Mutations in a nanobody designed against an archaeal SDO1/SBDS protein

The target was an archaeal ribosome maturation protein SDO1/SBDS C-terminal domain-containing protein.

Target sequence: MIPLSFEPIRIAFRIPAEAYGGAGKLLRKYMDKEEWLSNGDWACIIECPPGYASSLIGKVNGITNKAEIKEL

Starting nanobody, numbered sequentially like the target: QVQLVESGGGLVQAGGSLRLSCAASGFTVSTASMRWYRQAPGKEREWVAAINGGGGITYYADSVKGRFTISRDNAKNTVYLQMNSLKPEDTAVYYCNVILLYTFDNIERYWGQGTQVTVSA

In silico complex, binder last:
């Protein structure tokens, strides 16, 4: 288990609607905030320990190559 | 207009306790990631504790784990930092911080003015 003593990082995702089912399930337990955008994309901010971040980003990229991802 | 106002700081003897408050306006604390940072004279600002908006998951820096507790009161739109077993090295100005997602392209950070905590030996 990754220690929770490290400052969590925030990552923003913009996910196309067709990938929401997979990406949403993956990200929901880390989710801070979410929003459906007017163009149909799903946006969220997650908060997680730094050691989880690369794995989550990699899994999202495995679900869709159309995600926009920002480390905040 | 987003505003964060810290309060509850003061002078306390080592081993004592203080409760800091971060009163928020312009947004709802229950849906936002809130954090406490501190900055001692001559040192860089360091992260202390975090509480996420959705599930209320809390995180702590090693230096405060087991002694400090972050919490929120949604009715008062306020985040707290309960500080127990205080040590002189906890002396610092304590700041609260929020990040808000307005849209994917409009993500903003806000800081409070800080509240001084002084722990005497």
């Amino acid at each position: 288990m990754i220690p929770l003593s490290f400052e969590p990082i925030r990552i923003a995702f913009r996910i196309p609607a067709e990938a929401y089912g997979g990406a949403g399930k993956l990200l929901r337990k880390y989710m801070d905030k979410e929003e459906w955008l007017s163009n149909g994309d799903w946006a969220c901010i997650i908060e997680c320990p730094p050691g989880y971040a690369s794995s989550l980003i990699g899994k999202v990229n495995g679900i869709t190559n159309k995600a926009e991802i920002k480390e905040l | 207009q987003v505003q964060l106002v810290e309060s509850g700081g003061g002078l306390v003897q080592a081993g004592g306790s203080l409760r800091l408050s971060c009163a928020a306006s312009g947004f709802t604390v229950s849906t936002a990631s809130m954090r406490w940072y501190r900055q001692a004279p001559g040192k860089e600002r360091e992260w202390v504790a975090a509480i996420n908006g959705g599930g209320g998951i809390t995180y702590y820096a090693d230096s405060v784990k087991g002694r400090f507790t972050i919490s929120r009161d949604n009715a008062k739109n306020t985040v707290y930092l309960q500080m127990n077993s205080l040590k002189p090295e906890d002396t610092a100005v304590y700041y609260c911080n929020v990040i808000l997602l307005y849209t994917f392209d409009n993500i903003e950070r806000y800081w409070g003015q800080g509240t001084q905590v002084t722990v005497s030996a």

All structures and effects described here came from computational prediction, and binding was never measured.

The first variant, L101F+R109V, changed CDR3 of the starting design and ranked worse. In that parent, L101 lay against target K33 and I45, and R109 sat near the similarly charged target R10. Removing this possible repulsion while enlarging residue 101 brought no net benefit, and the variant could not be placed reliably enough to read its contacts.

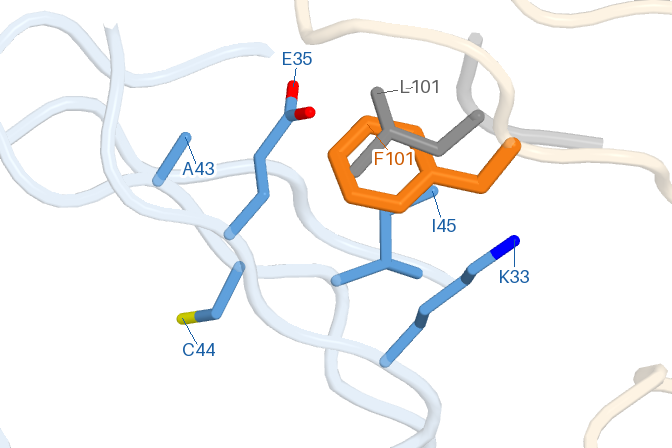
L101F near target K33, E35 and I45, with the old side chain in gray, the new one in orange and target residues in blue. Only one of the repeated predictions is pictured each time, with dashes for its possible hydrogen bonds; the text goes by what most predictions agree on, which may be fewer bonds.

Computed binding went down with F104E+D105P, also in CDR3. The parent's F104 nestled among target A12, F13, R14, A43, E68 and K70, with a backbone hydrogen bond to K70, while D105 formed a salt bridge to K70 despite lying near the acidic E68. The variant's position was uncertain, but glutamate would poorly replace a ring's broad nonpolar surface, and proline cannot form a salt bridge.

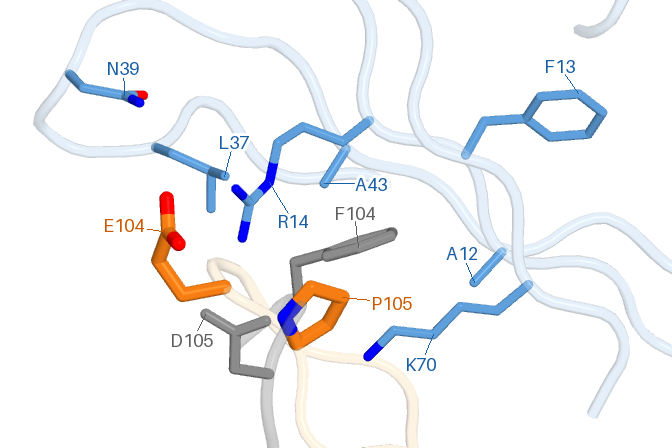
F104E+D105P overlaid on the parent's pose, near target A12, F13, R14 and K70.

F104E+D105N ranked far worse than the parent and likewise gave no dependable binding mode. Asparagine resembles aspartate in shape but lacks the charge that paired with target K70. Both F104E variants removed the ring and the salt bridge together, so the two costs could not be separated.

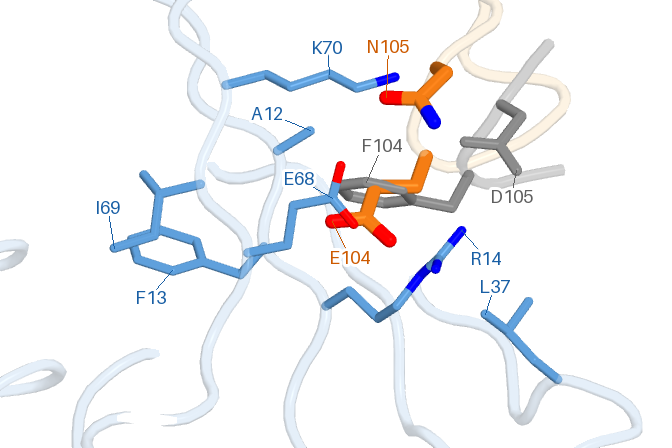
F104E+D105N superimposed on the parent's pose, near target F13, R14, E68 and K70.

With L101F+F104W, predicted affinity was essentially unchanged. W104 retained most of the phenylalanine's contacts, losing target A43 but adding a hydrogen bond to E68, so the site appeared to accept a larger aromatic ring. F101 still rested on target I45 and traded packing against K33 for a backbone hydrogen bond. The starting design remained the parent.

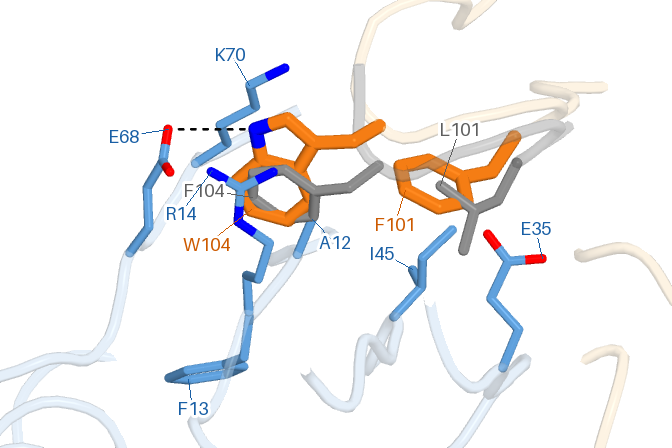
F104W and L101F near target F13, R14, I45, E68 and K70.

T103G+E108Y, in CDR3, ranked better and became the parent. Neither original residue had a persistent target contact; G103 only grazed target E35 and L37, and Y108 stayed clear. Elsewhere, binder Y59 gained packing against target E47, while binder L101 and F104 lost packing against target K33 and A43, respectively. Glycine may have let the loop settle differently, but the contacts did not explain the gain or assign it to either mutation.

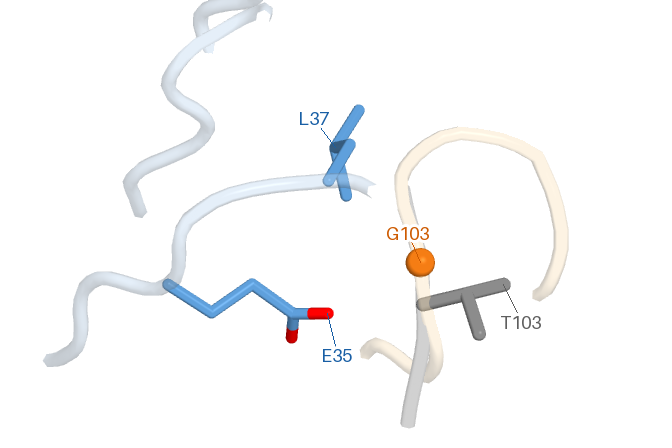
T103G beside target E35 and L37.

Predicted affinity rose with the single CDR2 mutation G54R, which was carried forward. The glycine had offered only a hydrogen bond between its backbone and that of target D32. Arginine preserved this, packed against target M31 and D32, and formed a salt bridge with E34. A long, positive side chain seemed to suit this acidic strand well enough to outweigh the nearby positive charge of target R28.

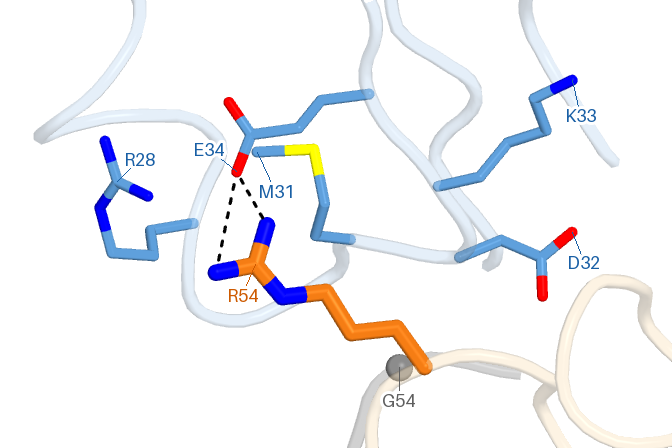
G54R among target R28, M31, D32 and E34.

R54T+I99Y was expected to hurt binding. The short, neutral threonine still hydrogen-bonded to the backbone of target D32 but gave up the E34 salt bridge and the packing on M31 and D32. In CDR3, Y99 leaned on target R10 as isoleucine had. Binder S33 and N52 also lost hydrogen bonds to target D32. Losing the arginine's contacts was a plausible cause, although the bulkier tyrosine may have contributed.

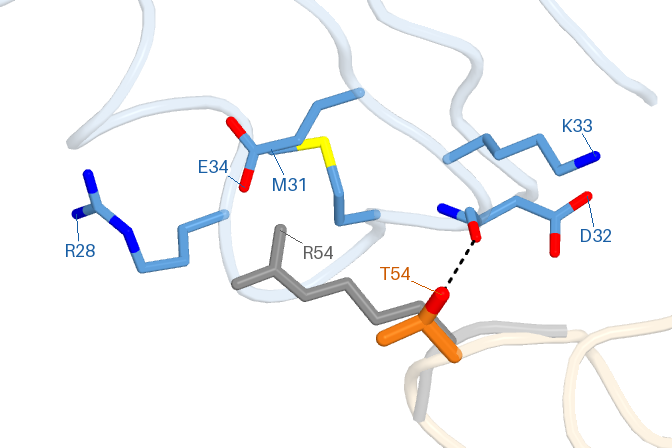
R54T near target M31, D32 and E34.

R54K+I99V ranked about level with the parent and was not adopted. Lysine reproduced the arginine's contacts, including the salt bridge to target E34, and V99 maintained the packing on target R10. This suggested that length and positive charge mattered at position 54 more than arginine itself.

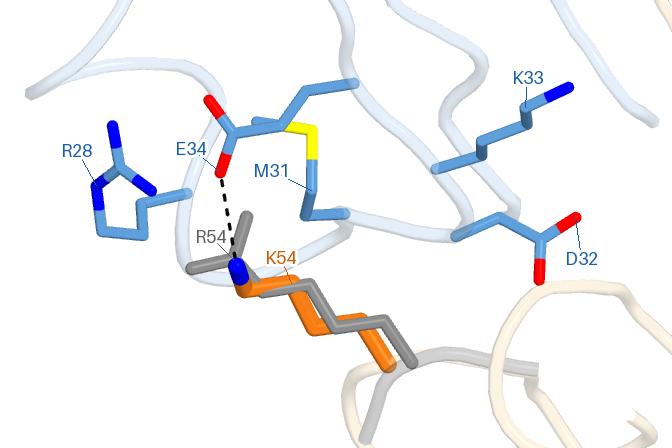
R54K near target R28, M31, D32 and E34.

Computed binding went up sharply with I99V+L101V, making this variant the new parent. V99 again packed on target R10. V101 kept the leucine's backbone hydrogen bond to target K33 and its packing on I45, and additionally met L72. A compact, branched side chain may have fitted this hydrophobic patch more snugly. The earlier I99V variant had brought no gain, which pointed toward L101V or the combination, but neither mutation was tested alone.

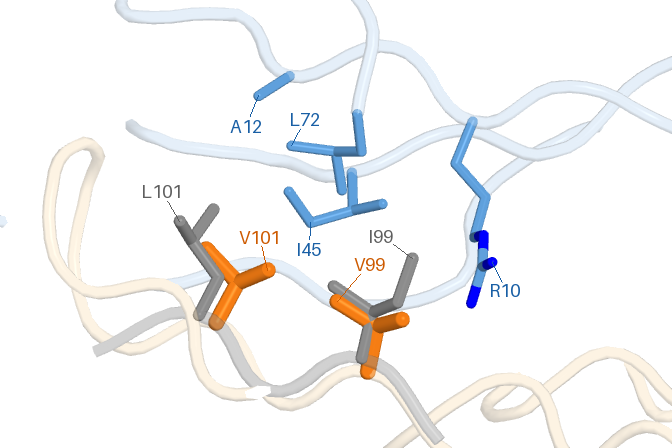
L101V and I99V near target R10, A12, I45 and L72.

The CDR1 pair T31G+A32W left predicted affinity about where it was, and the parent was retained. Position 31 skimmed target D32 and K33 before and after. W32 packed on target K33, whereas alanine had only brushed D32. This and other added contacts may have been offset by the loss of hydrogen bonds from binder S33 to target D32, and from binder N52 to target D32 and E47.

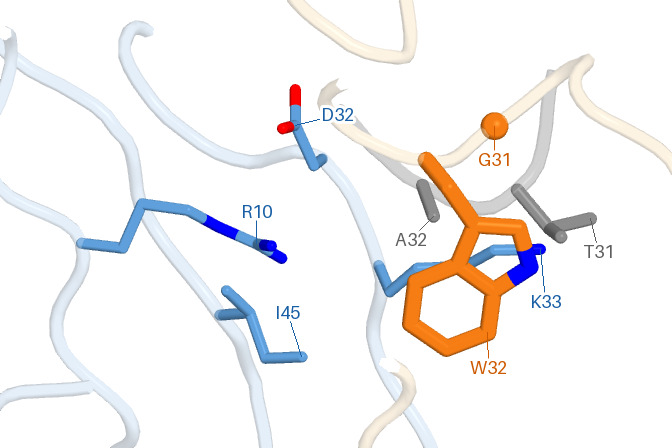
A32W and T31G near target R10, D32, K33 and I45.

For S30V+I107V, predicted affinity fell. Position 30, in CDR1, made no lasting target contact as either residue. In CDR3, I107 had packed on target L72, which the shorter valine scarcely reached, and binder V101 lost its L72 contact too. Looser hydrophobic packing was a possible explanation, though S30V could have shared the cost.

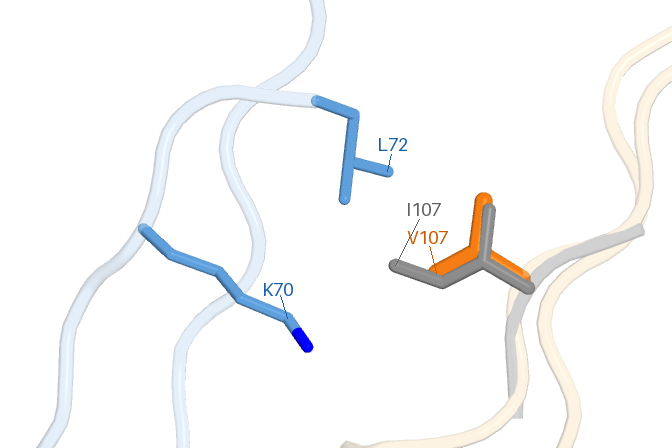
I107V beside target K70 and L72.

S30V+T31G also ranked worse. V30 again stayed off the target, and G31 kept only the threonine's faint contact with target D32, losing that with K33. Nearby contacts rearranged, with binder N52 losing its hydrogen bond to target E47. An indirect effect on CDR1 shape was conceivable, and the recurrence of S30V cast some suspicion on it, but the contacts gave no clear cause.

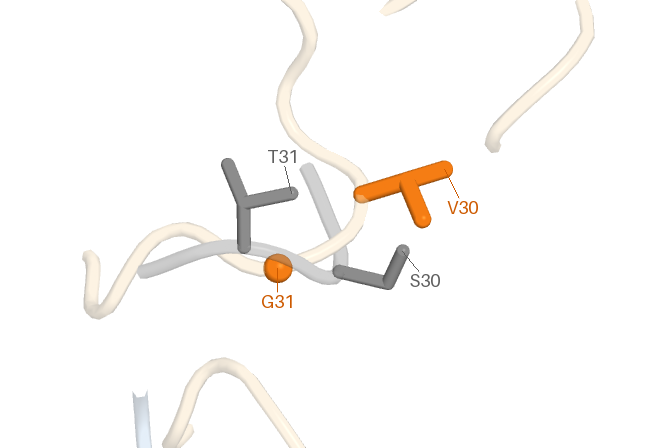
T31G and S30V, with no target residue near enough to be shown.

S33K+Y59D, spanning CDR1 and CDR2, drove computed binding down steeply. In the parent, S33 hydrogen-bonded to target E47 and, through the backbone, to D32. Y59 covered target P8, E47 and P49 and hydrogen-bonded to the E47 backbone. No trustworthy complex emerged for the variant. Lysine may have crowded a site close to target R10, while aspartate would remove the ring and bring a negative charge toward E47.

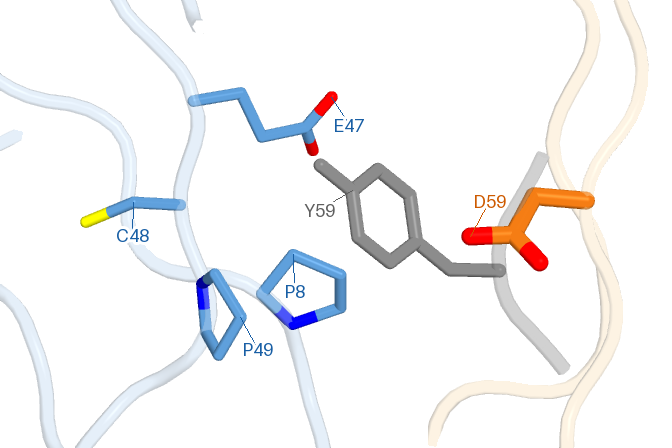
Y59D near target P8, E47, C48 and P49.

The conservative pair Y59F+I107L ranked worse than the parent. L107 still packed on target L72. F59 stayed against target P8 and P49 and touched C48, but lost the packing and hydrogen bond with E47, consistent with its missing hydroxyl. Binder N52 also lost its hydrogen bonds to target D32 and E47.

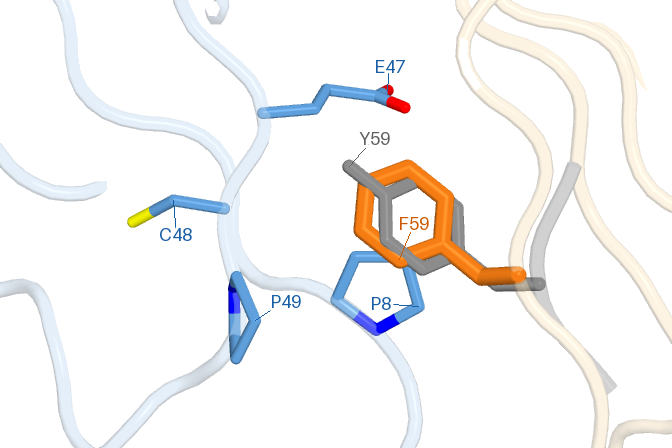
Y59F alongside target P8, E47, C48 and P49.

Predicted affinity likewise fell with I51Y+Y59F, both in CDR2. I51 had made marginal contact with target E47, and Y51 made none that persisted. F59 again kept the target prolines but lost E47, and binder S33 and N52 lost hydrogen bonds to target D32. The decline in both Y59F variants suggested that the hydroxyl mattered, although each carried a second mutation.

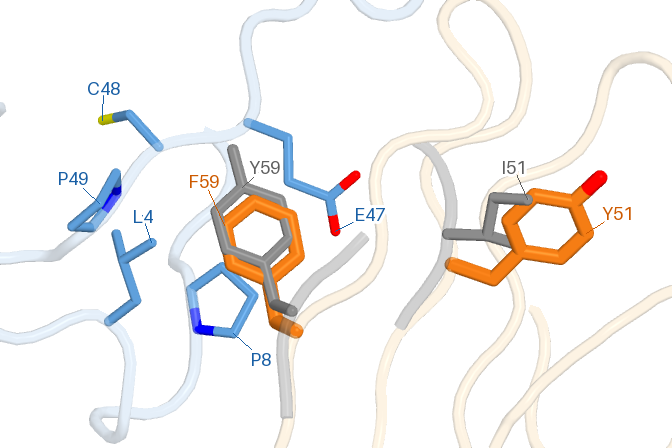
Y59F and I51Y near target L4, P8, E47 and P49.

T31Q+R109V was expected to hurt binding substantially. Q31 grazed target D32 and K33 just as threonine had, and V109 lost the arginine's slight contact with target L72. Further away, binder N52 lost its hydrogen bonds to target D32 and E47, and binder R35 stopped packing on target R10, while some new contacts formed. The small changes at the mutated sites did not explain so large a drop. Both R109V variants had fared poorly, hinting at an indirect role for the arginine.

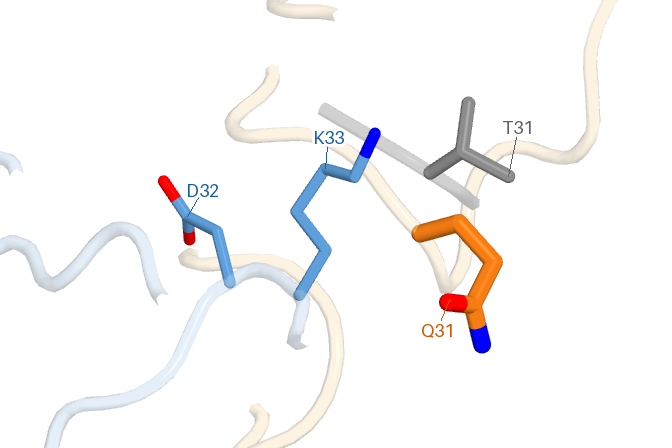
T31Q beside target D32 and K33.

The best design overall was the parent established by I99V+L101V. It carried G54R+I99V+L101V+T103G+E108Y, ranked far better than the starting nanobody and had a confidently predicted interface.

Final sequence: QVQLVESGGGLVQAGGSLRLSCAASGFTVSTASMRWYRQAPGKEREWVAAINGRGGITYYADSVKGRFTISRDNAKNTVYLQMNSLKPEDTAVYYCNVVLVYGFDNIYRYWGQGTQVTVSA

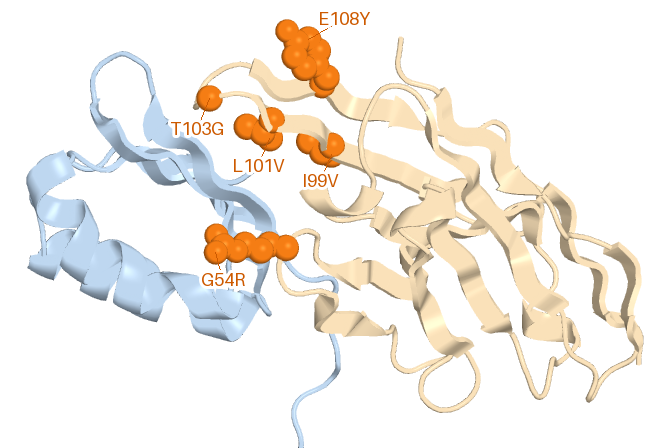
The whole final complex, with the target in pale blue, the binder in pale orange and side chains that differ from the start as orange spheres.

The predictions favored a binder that paired with the target's acidic residues and covered its nonpolar patches closely. The best-supported preference was a long, positive side chain at binder position 54, arginine or lysine, reaching target E34. Small polar S33 and N52 hydrogen-bonded to target D32 and E47, and tyrosine at 59 combined packing on target P8 and P49 with a hydrogen bond to the E47 backbone. Binder R35 formed salt bridges with target E7 and E47, and framework Y37, W47, D62 and K65 engaged target residues S5 to P8, although these binder positions were never varied.

In CDR3, the predictions favored valines at 99 and 101 against target R10, I45 and L72, an aromatic ring at 104 over target A12 to R14, aspartate at 105 opposite target K70, and isoleucine at 107 on target L72. G103 and Y108 helped as a pair, for unclear reasons. On the evidence of paired mutations, the changes to avoid were an acid in place of the ring at 59 or 104, lysine at 33, loss of the hydroxyl at 59, a short neutral residue at 54, and valine at 30, 107 or 109.